Student: How can a nanobody grip helices where charged side chains mingle with greasy ones? That is the problem posed by this DUF4924 domain-containing protein from Flavobacteriales.

Target: MSTTAATKKLTHIVEYVLYVWQMEDVVRATQFSAETIRAMFQGQETPDLDWLLALSEKMKVEHLEEKGHVSDVLEVQTELALLHDLLTGPMEDEVYVSSFETAQPVLREFEENKMSTGLRHPTETMLTALYGWLVLKMKKEEVSLETQAALQPIREMANSLARGHVKVYQGK

Starting nanobody: QLQLVESGGGLVQAGGSMRLSCAASGTIDDYWVGWHRQAPGKQRELVAKILLDRTVYDDSVKGRFTISRDNTKNTVYLQMNSLKVEDTAVYYCAAREPFLPDEDYWGQGTQVTVSS

Tutor: It has to suit both shape and charge. All structures and binding effects here are computed, not measured. Numbering is sequential along each chain, and each design is compared with the best so far, the template.

Student: Should I worry that W32K with R96Y might wreck binding?

Tutor: Yes, binding is predicted to worsen. In the template, binder Trp32 in CDR1 rests on target Thr11 and hydrogen-bonds to target Glu15, which also forms a salt bridge with Arg96 in CDR3. The variant has no reliable pose, but losing both partners of Glu15 may hurt.

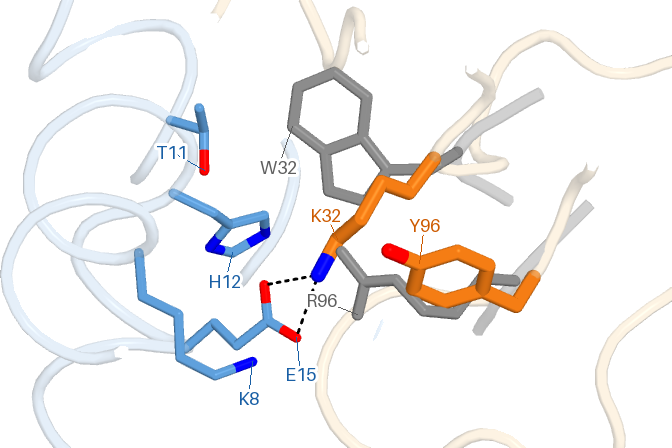
W32K and R96Y near target Thr11 and Glu15, with old side chains gray, new ones orange and target residues blue. These views use one predicted model apiece and draw its polar contacts as dashes; only those that persist from model to model count as bonds in the text.

Student: Does L51E with D53G compromise recognition?

Tutor: Yes, predicted recognition suffers. In CDR2, Leu51 lies against target Asn159, and Asp53 forms a salt bridge with target Arg163. Glycine cannot supply that bridge, though this design's placement is uncertain and either substitution could be responsible.

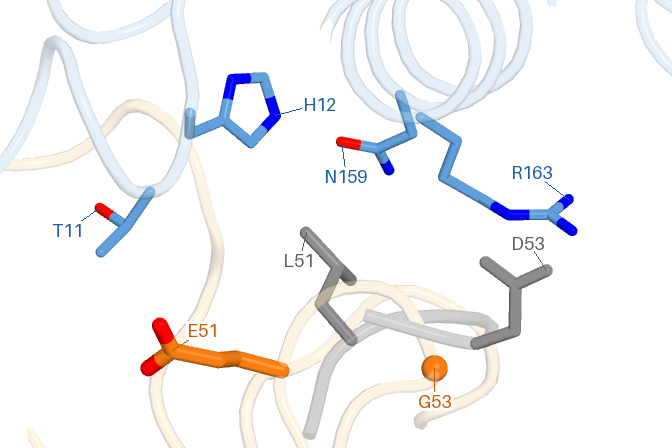
L51E and D53G near target Asn159 and Arg163.

Student: Rate R54I as positive, negative or null for affinity.

Tutor: Strongly positive, by prediction, and it becomes the template. Arg54 in CDR2 hydrogen-bonds to the backbone of target Leu10 and touches target Val166; isoleucine instead leans on target Arg163. It probably helps to replace a positive charge near that arginine with a hydrocarbon suited to its stem.

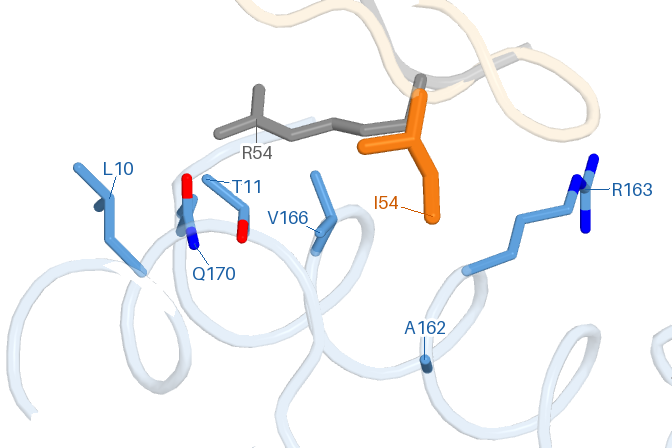
R54I among target Leu10, Arg163 and Val166.

Student: Pick the word for binding after L51T with L100V: stronger or weaker?

Tutor: Much weaker, as modelled. Binder Leu51 meets target Asn159, while Leu100 in CDR3 covers target Trp133 and Lys137. Shorter side chains may not reach them, but no dependable pose confirms this.

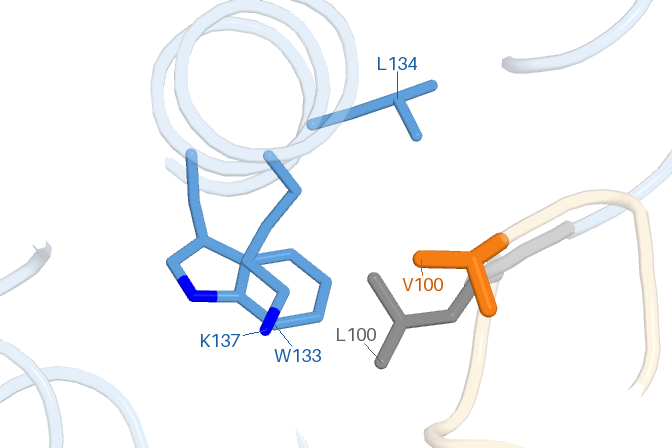
L100V beside target Trp133 and Lys137.

Student: Does D53Y impair binding?

Tutor: Yes, predicted binding is severely impaired, and the nanobody cannot be placed confidently. This substitution stands alone, so binder Asp53 matters, probably because a bulky neutral ring cannot replace its charge pairing with target Arg163.

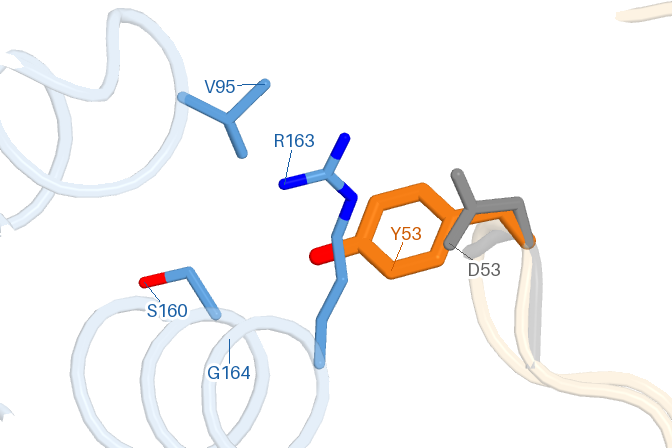
D53Y laid onto the template's pose near target Ser160 and Arg163.

Student: Determine whether binding rises after L52T.

Tutor: No, it is predicted to stay about flat, so the template stands. Leu52 in CDR2 presses against target Asn159 and Arg163, whereas threonine only grazes them. That packing apparently contributes little.

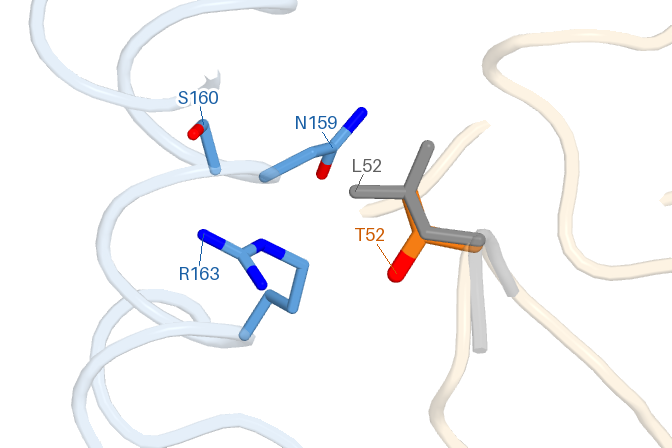
L52T beside target Asn159 and Arg163.

Student: I'm worried about R96E with P98Y. Should I be?

Tutor: Yes, binding is expected to worsen greatly. Binder Arg96 and Pro98 both contact target Glu15. Glutamate could repel it, despite removing a like charge near target Lys8, and tyrosine could crowd it. Without a settled pose, both ideas remain inferences.

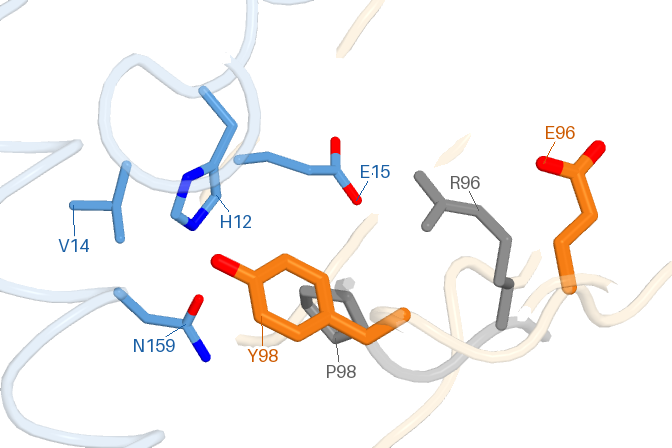
R96E and P98Y near target His12 and Glu15.

Student: Does P98V with D102F compromise recognition?

Tutor: No, predicted recognition improves, and both CDR3 substitutions enter the template. Val98 keeps proline's contact with target Glu15 and adds target His12. Phe102 brushes target Met138, where aspartate has no steady partner. Binder Asp30 also gains packing against target Arg155 and escapes the like charge of target Glu156. The credit cannot be divided between the substitutions.

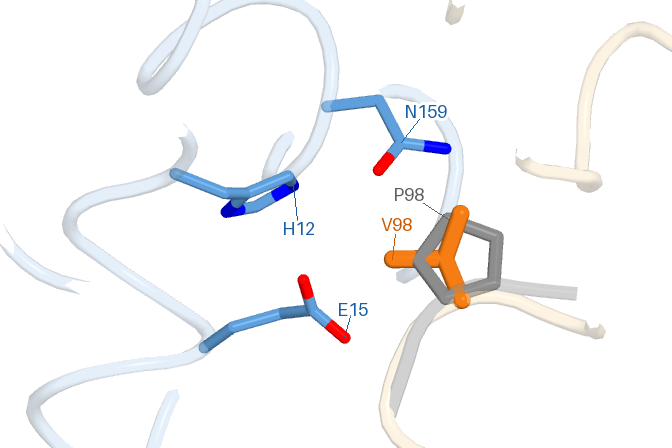
P98V beside target His12 and Glu15.

Student: How would you rate L51I with F102I for affinity?

Tutor: Strongly negative, the predictions say, with no trustworthy pose. Isoleucine branches closer to the backbone than binder Leu51 and may fit poorly against target Asn159. Binder Phe102 only skims target Met138, so the contacts do not readily explain so large a loss.

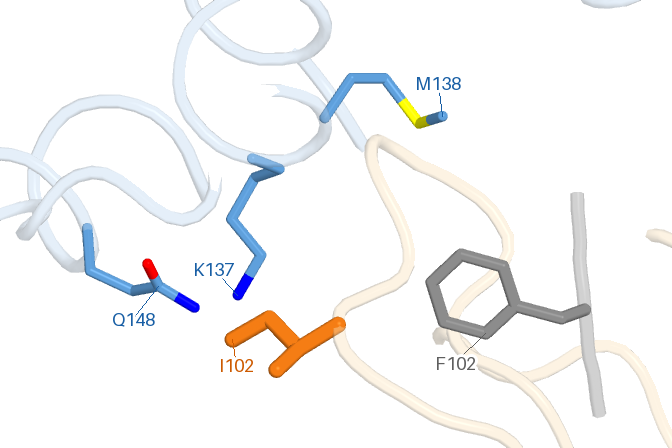
F102I laid onto the template's pose near target Lys137 and Met138.

Student: Stronger or weaker with V98K and P101V?

Tutor: Far weaker, by computation. Binder Val98 sits against target His12 and Glu15, and binder Pro101 against target Met138. Lysine may be too long there, even with an acid nearby, or valine may reshape the loop. The new contacts are unresolved.

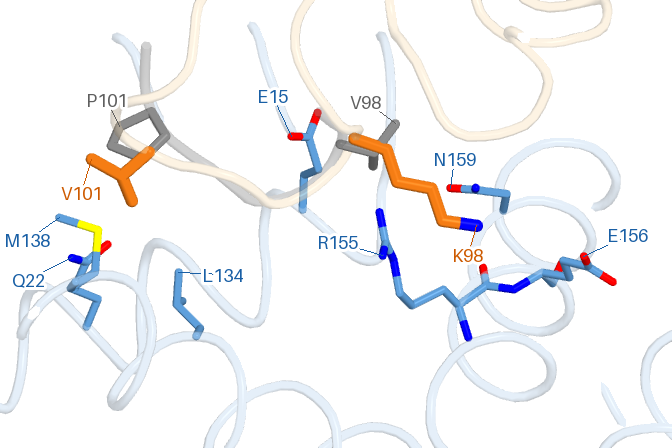
V98K and P101V laid onto the template's pose near target Glu15 and Met138.

Student: Does D30L with R96K impair binding?

Tutor: Yes, modelled binding drops sharply, leaving no clear pose. Leucine cannot reproduce the hydrogen bond from Asp30 in CDR1 to target Gln152. Lysine keeps the charge of binder Arg96, but perhaps not its reach toward target Glu15.

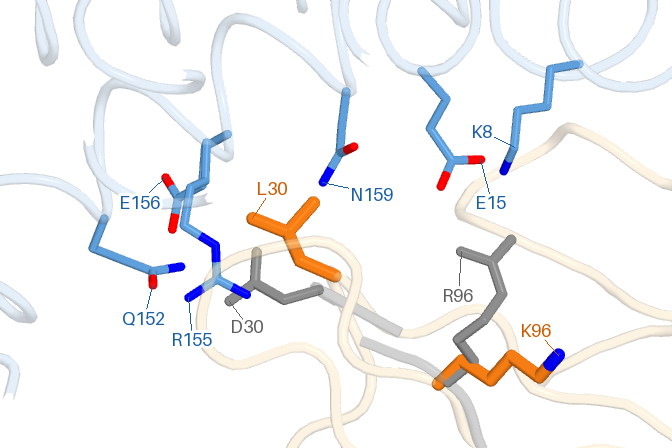
D30L and R96K laid onto the template's pose near target Glu15, Gln152 and Arg155.

Student: Does binding rise after D30S with I54F?

Tutor: No, it is predicted to fall steeply. Serine removes the binder's negative charge beside target Gln152 and Arg155, and phenylalanine may be too bulky where Ile54 meets target Arg163. The placement is too uncertain to test either idea.

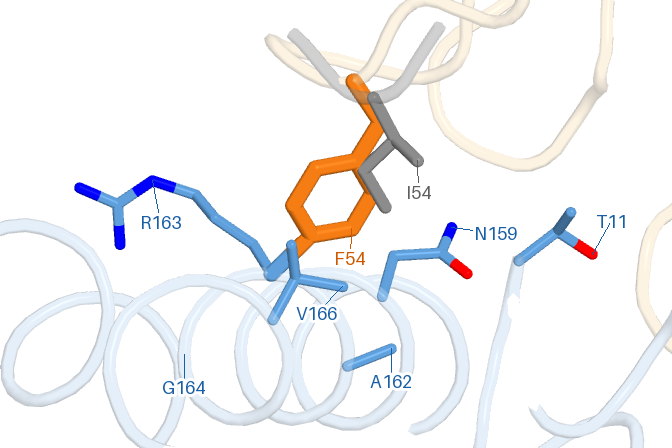
I54F among target Ala162, Arg163 and Val166.

Student: Should R96D with L100D worry me?

Tutor: Yes, predicted binding is far worse. Binder Asp100 still touches target Trp133 and gains a salt bridge to target Lys137, but Asp96 loses arginine's bridge to target Glu15. Binder Phe99 also loses its backbone hydrogen bond to Glu15, and binder Trp32 slips off target Thr11. One new charge pair apparently cannot repay these losses.

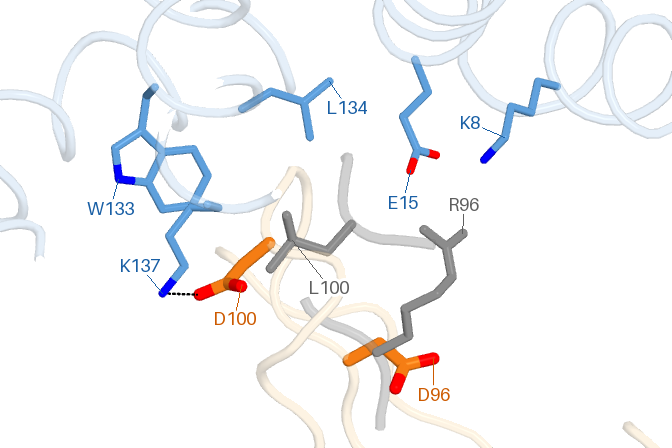
R96D and L100D near target Glu15, Trp133 and Lys137.

Student: Is recognition compromised by I54V with P101L?

Tutor: No, it is predicted to improve, and this design becomes the template. Binder Val54 stays against target Arg163. Leu101 trades proline's contact with target Met138 for target Tyr19, while binder Leu100 leaves target Trp133. Leucine against an aromatic ring is a plausible gain, though neither substitution is tested alone.

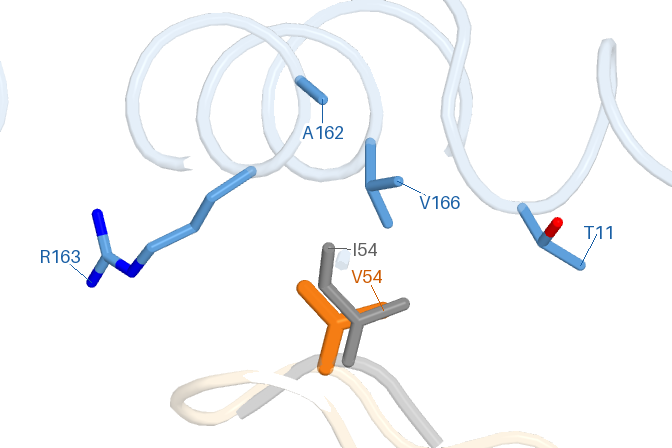
I54V beside target Arg163 and Val166.

Student: Positive, negative or null for V54Q?

Tutor: Negative for predicted affinity, so valine stays. Glutamine still touches target Arg163, but binder Trp32 loses its packing against target Thr11. A longer, polar side chain seems less suited to this spot.

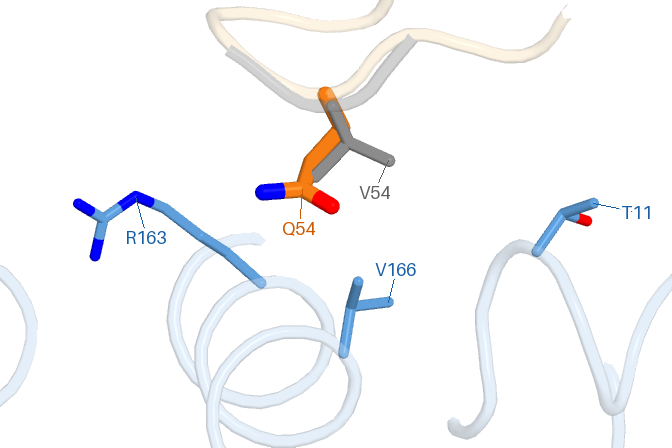
V54Q near target Thr11 and Arg163.

Student: Which design ranks highest overall?

Tutor: The one carrying R54V, P98V, P101L and D102F, predicted to bind far better than the start: QLQLVESGGGLVQAGGSMRLSCAASGTIDDYWVGWHRQAPGKQRELVAKILLDVTVYDDSVKGRFTISRDNTKNTVYLQMNSLKVEDTAVYYCAAREVFLLFEDYWGQGTQVTVSS

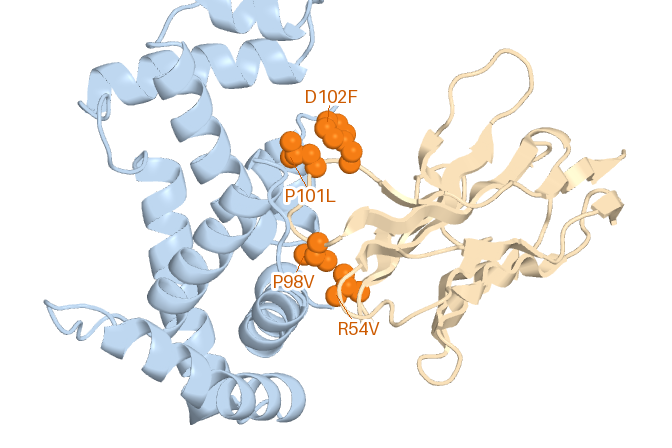
The whole final complex, target pale blue and binder pale orange, with side chains that differ from the start as orange spheres.

Student: So what does this target want from a binder?

Tutor: The predictions favor matched polar partners around a hydrophobic center. Binder Asp53 pairs with target Arg163, Asp30 with target Gln152 and Arg155, and Glu97 with target Lys137 and Arg155. Binder Trp32 and Arg96 hold target Glu15. Binder Phe99, never varied, nestles among target Val14, Leu18, Leu130 and Trp133.

They also favor valine or isoleucine at binder position 54 and, on evidence from paired substitutions, Val98 with Phe102, and leucines at 51, 100 and 101. Position 52 tolerates threonine. They argue against long polar side chains at 54, against giving up the acid at 53 and, less directly, against replacing binder Asp30 or Arg96.